Scientist: The target is a bacterial glycine cleavage system H protein: MNFPENLRYTKDHEWIRVEGDVAIIGITDFAQHELGDIVYVEVETIGQSLEAGSVFGTVEAVKTVSDLYLPLAGTITELNPNLNNNPELVNSDPYGEGWMVKMKLNNVADVDTLMDAAAYQSLVS

The starting binder is a nanobody, numbered sequentially along its chain: EVQLVESGGGVVQPGGSLRLSCVASRITSRSKLRAWYRQTPGNQRDWLATISKGDREYYADSVKGRFTVSRDNAKNTVYLQMNSLRPEDTALYYCRDGKDKYWGQGTLVTVSS

Structure prediction before any mutation:
């Protein structure tokens, strides 16, 4: 399992990468492995301001559907346009081309409340 | 507790066809994804086919080209059309939504001469 150290993680298996006041969010390598082949990603919350822990979308695998939980409060600004036709990018490159949404954070310092890679690795091991 | 009900099973000769139905009530719908499985005694349930919320269809290699999953939203029903049936397709068939952890009674398909 891959646990990039430049990311922060949630107990619900989302990762977040912060670049200024903008963040990029996806699901971890552990989550995509547990779900299996991803077939659909639904985000109907573009343009909405949401609290941390809110459901912002769903991910469908061939056998199951899981909710996506927002790691930090902010406004969702973009869905990855490649996921409409190539949802398998979530499986093959979960930390890169398989990113799910971009958002503008309300308070960038809140990233320090999330798990680092070591803590997340301990959670899923 | 499962709120999906399977039906349409029966006895058919090799090479024959059956159409299974998976019906949900409006009260029990939890997701739009539907997946079909089958099980023989003493074995794990095998995944066969899925129809996603986006109406894309996915198939296990063992049934690809012979089985077709489809949906009728007006009836809250998903179908599994099974063609070119073989004796090894004999099993108890189940459907699930993507969020349900429980299994229904299933519908029995027997393929024998």
């Amino acid at each position: 399992m891959n646990f990039p150290e430049n990311l922060r993680y949630t107990k619900d298996h989302e990762w977040i990468r912060v670049e200024g006041d903008v963040a990029i969010i996806g699901i971890t390598d552990f989550a995509q492995h547990e779900l299996g082949d991803i077939v659909y990603v639904e985000v109907e919350t573009i343009g909405q301001s949401l609290e941390a822990g809110s459901v912002f979308g769903t991910v469908e695998a061939v056998k199951t559907v899981s909710d996506l939980y927002l790691p930090l409060a902010g406004t969702i600004t973009e869905l990855n346009p490649n996921l409409n036709n190539n949802p398998e990018l979530v499986n093959s490159d979960p930390y890169g081309e398989g990113w799910m949404v971009k958002m503008k954070l309300n308070n960038v310092a809140d990233v320090d409340t999330l798990m680092d890679a070591a803590a997340y690795q301990s959670l899923v091991s | 507790e499962v709120q999906l009900v399977e039906s349409g099973g029966g006895v058919v000769q090799p090479g024959g066809s059956l159409r299974l139905s998976c019906v949900a009530s409006r009260i029990t719908s939890r997701s739009k994804l539907r997946a079909w499985y089958r099980q023989t005694p003493g074995n794990q349930r095998d995944w066969l086919a899925t129809i996603s919320k986006g109406d894309r269809e996915y198939y296990a290699d063992s049934v690809k080209g012979r089985f077709t999953v489809s949906r009728d939203n007006a009836k809250n029903t998903v179908y599994l059309q099974m063609n070119s049936l073989r004796p090894e397709d004999t099993a108890l068939y189940y459907c699930r939504d993507g969020k349900d952890k429980y299994w229904g009674q299933g519908t029995l398909v027997t393929v024998s001469s």

Where do they meet?

Colleague: Mostly on the target's strands, at Val39, Tyr40, Glu42, Glu60, Ala61, Thr64, Val65 and Asp67, along with Val62 and Lys63 in a loop and Asn84 and Asn85 in a helix. The site mixes greasy side chains with acidic ones. All structures and binding effects here are computational predictions, not laboratory measurements.

Scientist: Each step alters the best nanobody so far, the parent. What comes of lysine 53 to leucine with arginine 56 to asparagine, both in CDR2?

Colleague: The pair ranks lower. Leu53 still lies against the target's Tyr40 and Glu42, but loses lysine's salt bridge to Glu42 and the backbone hydrogen bond to Glu60. Asn56 gives up arginine's hydrogen bond to the target's Asn84 backbone, and the binder's Gly98 loses its backbone pairing with target Val65. Either substitution could be responsible.

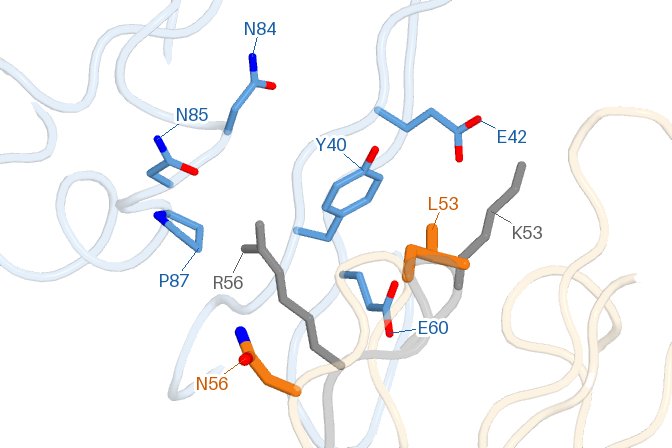
Lysine 53 to leucine and arginine 56 to asparagine near target Tyr40, Glu42, Glu60 and Asn84, with old side chains gray, new ones orange and target residues blue. Throughout, dashed lines are the polar contacts of just the one model drawn; the text follows the consensus of the predictions, so the two can differ.

Scientist: What about tyrosine 58 to arginine, also in CDR2?

Colleague: Computed binding goes down sharply. Tyr58 rests on the target's Val39 and Val62, whereas the arginine variant has no reliable placement. A long, charged side chain probably makes a poor cover for two valines.

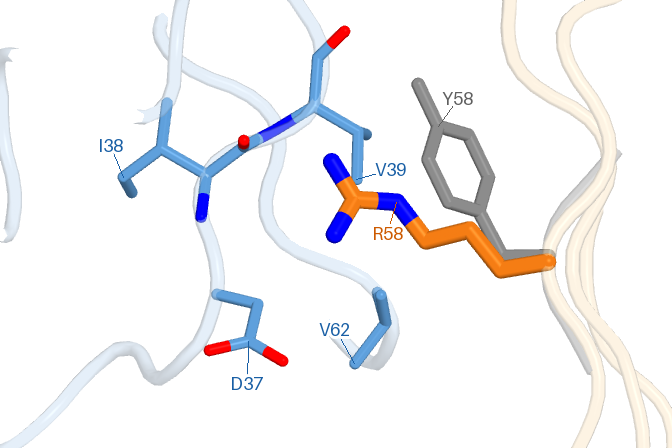
Tyrosine 58 to arginine, overlaid on the parent's pose, near target Val39 and Val62.

Scientist: And threonine 50 to glutamate, in the same loop?

Colleague: That is predicted to be very harmful. Thr50 both touches the target's Val62 and hydrogen-bonds to its backbone. With glutamate the docking becomes uncertain, perhaps because a longer, charged group cannot fit this close contact.

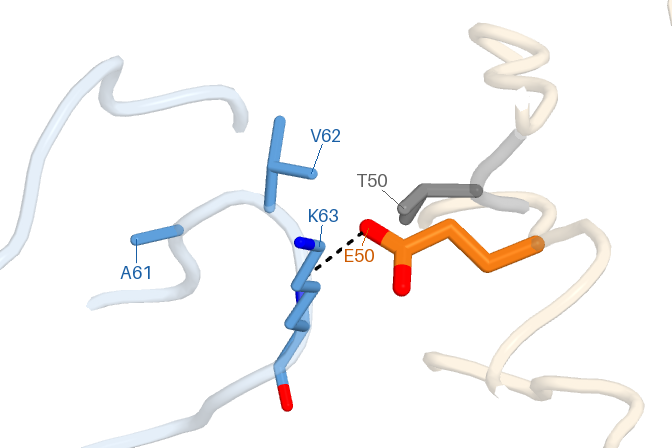
Threonine 50 to glutamate beside target Ala61, Val62 and Lys63.

Scientist: Suppose the substitution is lysine 53 to arginine.

Colleague: It is predicted to be harmless, ranking about level, so the parent stays. Arginine keeps lysine's contacts with target Tyr40, Glu42 and Glu60 and adds a salt bridge to Glu44. Either positive residue seems to suit this acidic patch, but the extra bridge brings no evident gain.

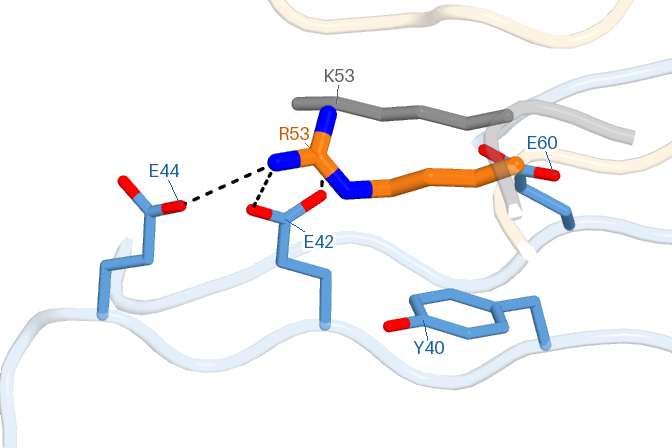
Lysine 53 to arginine among target Tyr40, Glu42, Glu44 and Glu60.

Scientist: How does serine 52 to aspartate fare, next door?

Colleague: It is far inferior by the score. Ser52 sits against the target's Val39, and the aspartate variant finds no convincing pose. A negative charge beside that valine, with target Glu60 nearby, is plausibly unwelcome.

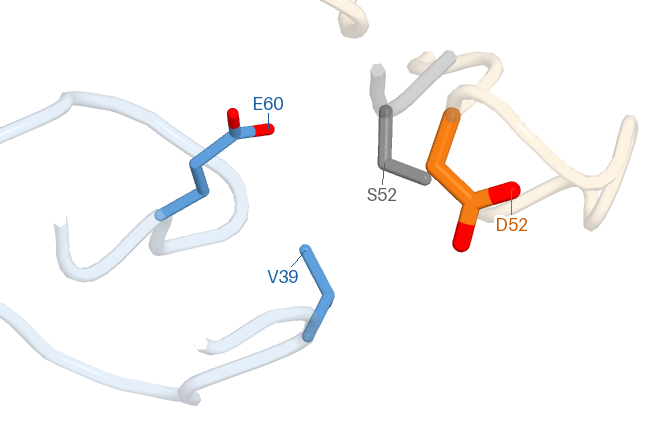
Serine 52 to aspartate near target Val39 and Glu60.

Scientist: Then serine 52 to tyrosine, with arginine 56 to tyrosine?

Colleague: Together they rank much lower. The parent touches target Val39 and the Asn84 backbone through these positions, but this variant cannot be placed with confidence. A ring may be too bulky where serine sat, though the effects of the two substitutions cannot be separated.

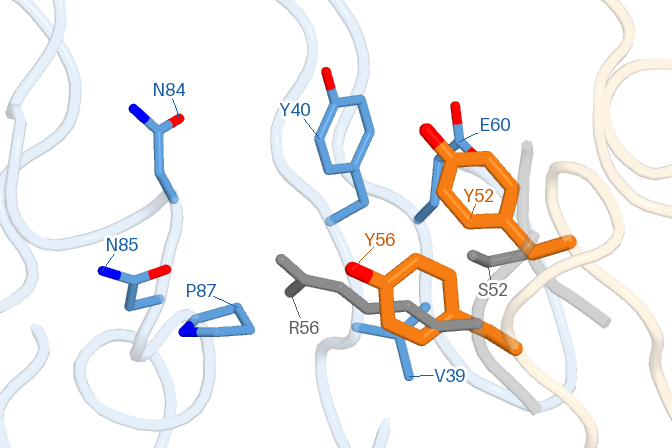
Serine 52 to tyrosine and arginine 56 to tyrosine near target Val39, Tyr40 and Asn84.

Scientist: What happens with threonine 50 to glutamine and arginine 56 to leucine?

Colleague: Computed binding goes down steeply, and the pose is again doubtful. Glutamine is neutral but longer than threonine, so it may fit poorly against the target's Val62. Leucine's side chain cannot replace arginine's hydrogen bond to the target's Asn84. Either change could account for the drop.

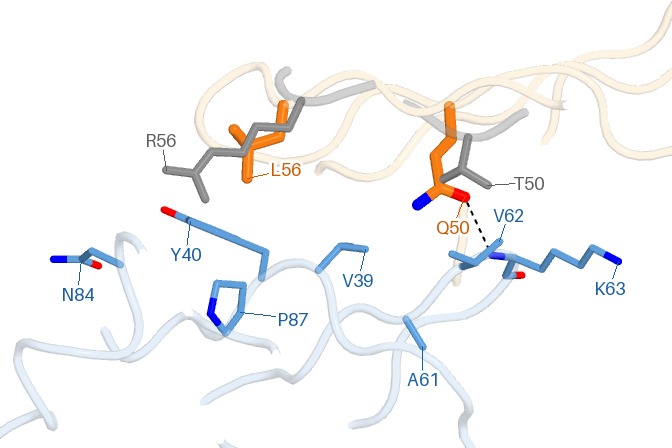
Threonine 50 to glutamine and arginine 56 to leucine near target Val62, Lys63 and Asn84.

Scientist: And threonine 50 to alanine with tyrosine 58 to phenylalanine?

Colleague: That combination is predicted to be strongly harmful, with no dependable pose. Both substitutions remove a hydroxyl from a residue touching the target's Val62. Threonine's bonds to that residue's backbone, which makes its loss a reasonable suspect, but this step does not isolate it.

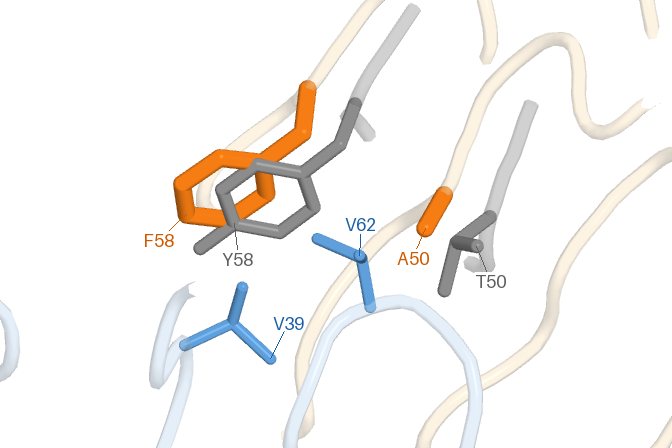
Threonine 50 to alanine and tyrosine 58 to phenylalanine beside target Val39 and Val62.

Scientist: What of lysine 53 to proline with glycine 54 to asparagine, in CDR2?

Colleague: This ranks higher and becomes the parent. Gly54 only grazed the target's Tyr40, while Asn54 rests on it and hydrogen-bonds to the Asn84 backbone. Pro53 keeps the Tyr40 contact but gives up Glu42 and Glu60. The binder also loses Leu33's contact with target Glu60 and Gly98's bond to Thr64. Asparagine's contacts may outweigh those losses, or proline may stiffen the loop usefully.

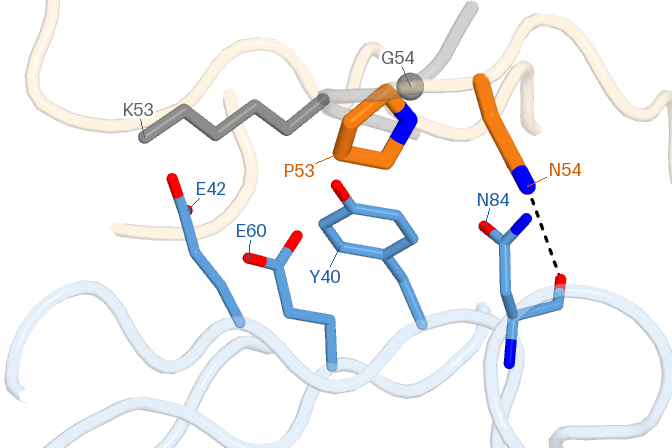
Lysine 53 to proline and glycine 54 to asparagine near target Tyr40, Glu42, Glu60 and Asn84.

Scientist: From there, serine 52 to proline and proline 53 to lysine?

Colleague: Computed binding goes up substantially, and both are carried forward with Asn54. Pro52 touches the target's Val39 as serine did, and Lys53 recovers the Glu42 salt bridge and the backbone bond to Glu60. The lost Leu33 and Gly98 contacts return, although Asn54 drops its bond to target Asn84 and Arg56 lets go of target Asn85. Proline may now brace the loop while leaving lysine to meet the acidic patch, but the credit belongs to the pair.

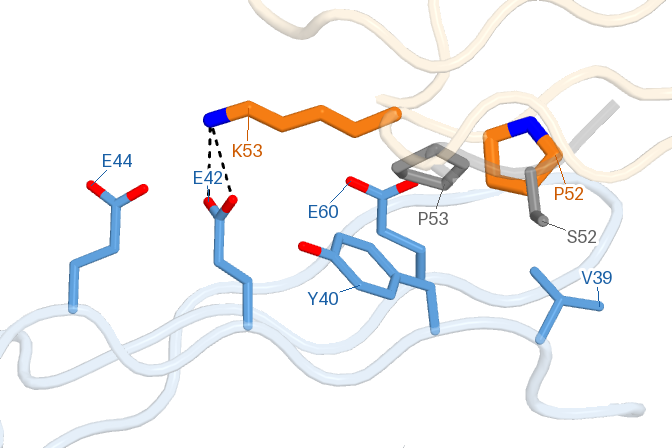
Serine 52 to proline and proline 53 to lysine near target Val39, Tyr40, Glu42 and Glu60.

Scientist: How about leucine 33 to threonine, in CDR1, with tyrosine 58 to tryptophan?

Colleague: The variant is much inferior by the score. Thr33 trades leucine's packing against target Glu60 for a hydrogen bond and still touches Val65, while Trp58 stays on Val39. Binder Lys53 and Arg56 gain polar links to target Glu44 and Asn85, but the backbone bonds from Lys53 to Glu60 and Gly98 to Thr64 disappear. The smaller residue or the larger ring may shift how the nanobody sits.

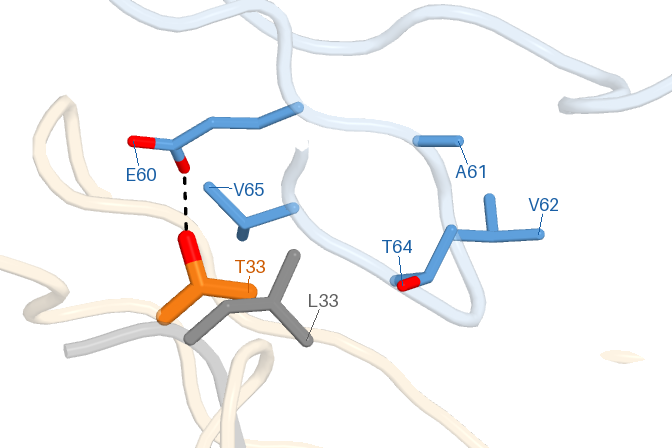
Leucine 33 to threonine near target Glu60 and Val65.

Scientist: And lysine 53 to arginine with tyrosine 58 to methionine?

Colleague: They rank far lower. Arg53 keeps lysine's contacts and adds target Glu44, and Met58 touches target Val62 as well as Val39, so the contacts do not explain it. Arginine alone was harmless in an earlier parent, which casts suspicion on replacing a flat ring with flexible methionine.

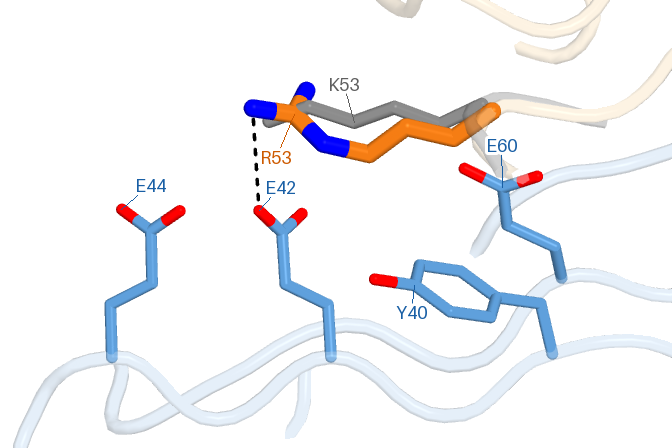
Lysine 53 to arginine beside target Tyr40, Glu42, Glu44 and Glu60.

Scientist: What does tyrosine 58 to histidine do?

Colleague: It is predicted to be helpful, and His58 joins the parent. It rests on the target's Val39 just as tyrosine did, so no new contact accounts for the gain. A smaller ring that is still flat and partly polar may simply fit better.

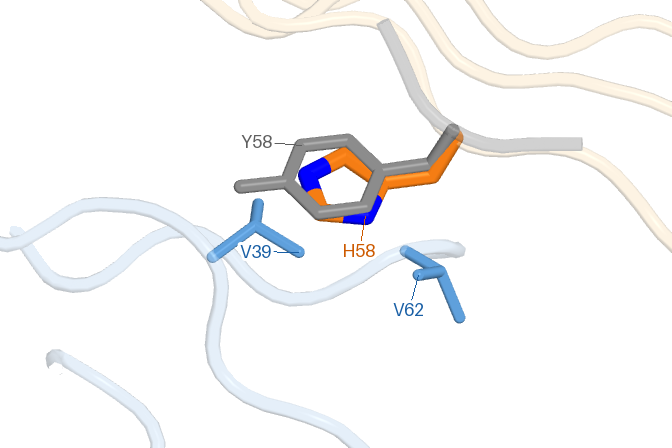
Tyrosine 58 to histidine beside target Val39 and Val62.

Scientist: Take lysine 53 to arginine with glycine 98 to leucine, in CDR3.

Colleague: Computed binding goes down a long way. Leu98 touches the target's Lys63 but loses glycine's backbone bonds to Thr64 and Val65. Arg53 adds the Glu44 bridge and loses the backbone bond to Glu60. Binder Trp47 gains a bond to target Val62, yet Ser31 and Leu33 leave target Val65 and Tyr37 leaves Lys63. Since arginine was tolerated earlier, the likelier cause is leucine keeping the backbones apart.

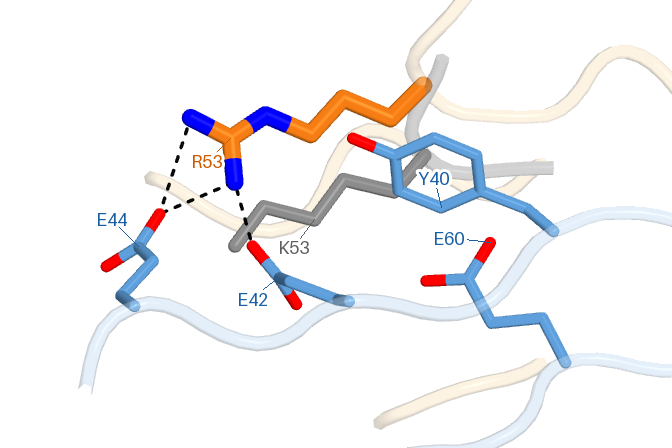
Lysine 53 to arginine near target Tyr40, Glu42, Glu44 and Glu60.

Scientist: And threonine 50 to tryptophan with glycine 98 to leucine?

Colleague: This is predicted to be severely harmful, and no trustworthy pose emerges. Both original residues are small and hydrogen-bond to the target, Thr50 at Val62 and Gly98 at Thr64 and Val65. Bulk at either place could block that close approach.

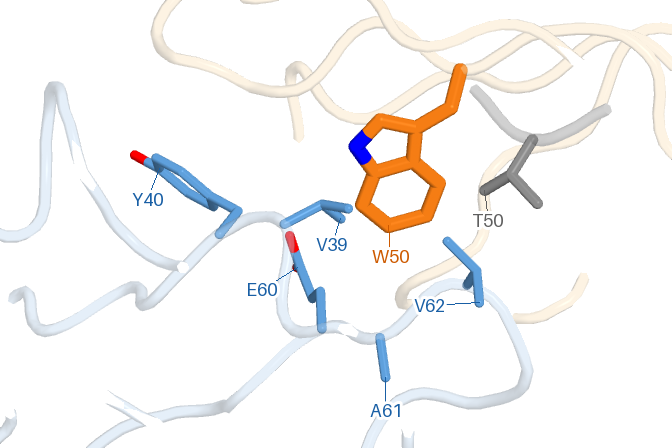
Threonine 50 to tryptophan near target Val39, Ala61 and Val62.

Scientist: What about asparagine 54 to histidine?

Colleague: It ranks much lower. His54 still touches the target's Tyr40, but binder Lys53 loses its own contact with that ring, and Tyr37 comes away from target Lys63. The larger side chain may crowd its neighbour and tilt the interface.

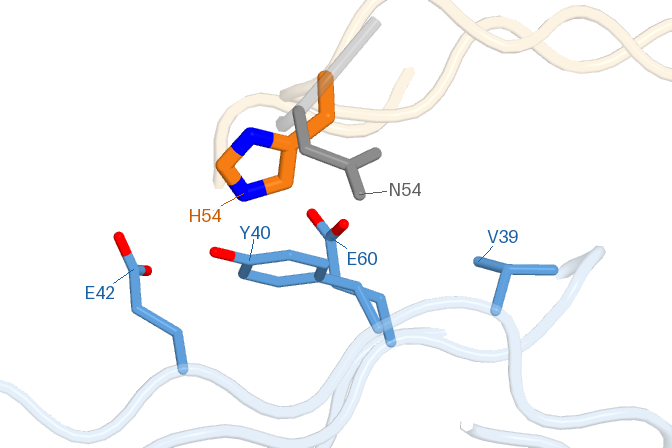
Asparagine 54 to histidine near target Tyr40, Glu42 and Glu60.

Scientist: And serine 31 to methionine, in CDR1?

Colleague: That is inferior by the score. Ser31 lies against the target's Val65, whereas Met31 makes no lasting contact, and binder Tyr37 again loses target Lys63. A greasier side chain presumably offers little if it does not settle on the surface.

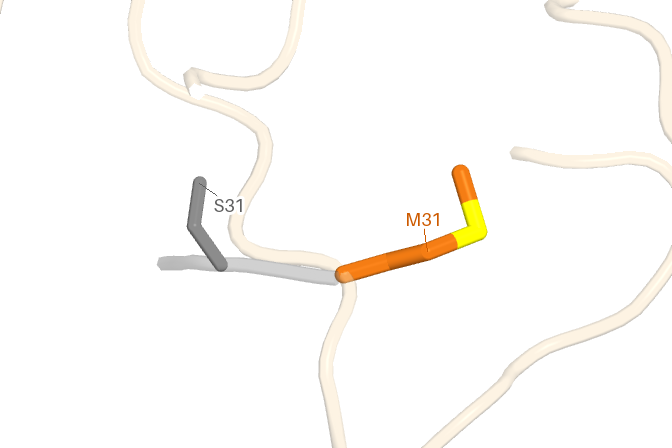
Serine 31 to methionine, with the old binder overlaid on the new pose and no target residue close enough to draw.

Scientist: How do serine 31 to tyrosine and leucine 33 to glutamate compare?

Colleague: Computed binding goes down. Tyr31 extends from target Val65 to Thr58 and Asp67, hydrogen-bonding to the aspartate, which also gains a salt bridge from binder Arg30. But Glu33, while keeping leucine's contacts, puts a negative charge beside target Glu60. The binder's Lys99 loses its bridge to Asp67, Gly98 its bond to Thr64, and Tyr37 its contact with Lys63. Repulsion is a plausible cause, though not an isolated one.

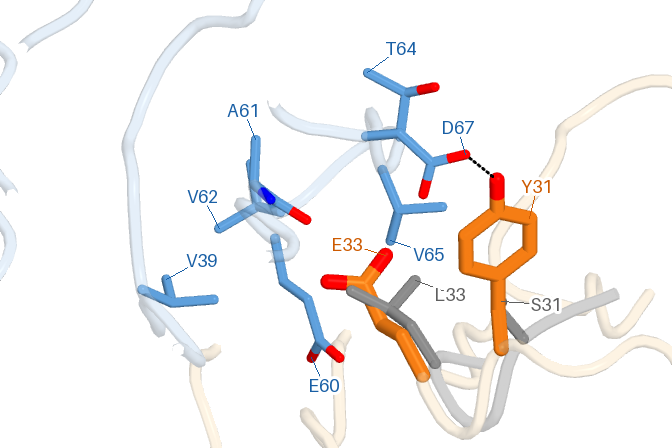
Serine 31 to tyrosine and leucine 33 to glutamate near target Glu60, Val65 and Asp67.

Scientist: Which design comes out best overall?

Colleague: The one carrying serine 52 to proline, glycine 54 to asparagine and tyrosine 58 to histidine. It ranks far higher than the start, with a confidently predicted interface: EVQLVESGGGVVQPGGSLRLSCVASRITSRSKLRAWYRQTPGNQRDWLATIPKNDREHYADSVKGRFTVSRDNAKNTVYLQMNSLRPEDTALYYCRDGKDKYWGQGTLVTVSS

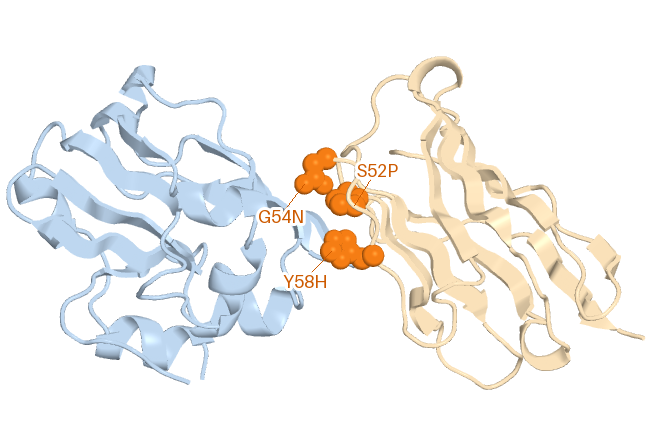
The whole final complex, with the target pale blue, the binder pale orange and side chains that differ from the start as orange spheres.

Scientist: So what does this target want from a binder?

Colleague: The predictions favor a close fit along its stretch from Val62 to Val65. On the binder, that means Thr50, small and able to bond to the target's backbone, and Gly98, which lets the backbones pair. Framework Trp47 and Tyr37 cover the target's Val62 and Lys63 loop, while Ser31 and Leu33 meet Val65.

Around target Val39 and Tyr40, they favor compact binder residues: proline at 52, asparagine at 54 and a small ring, histidine, at 58. Positive side chains suit the acidic spots, with Lys53 facing target Glu42 and Lys99 facing Asp67, while Arg56 reaches the target's Asn84 backbone.

They argue against acidic residues at binder positions 50 and 52 and probably 33, arginine at 58, and larger side chains at 54 and probably 50 and 98. Extra contacts are not expected to help when they come at the cost of the backbone hydrogen bonds.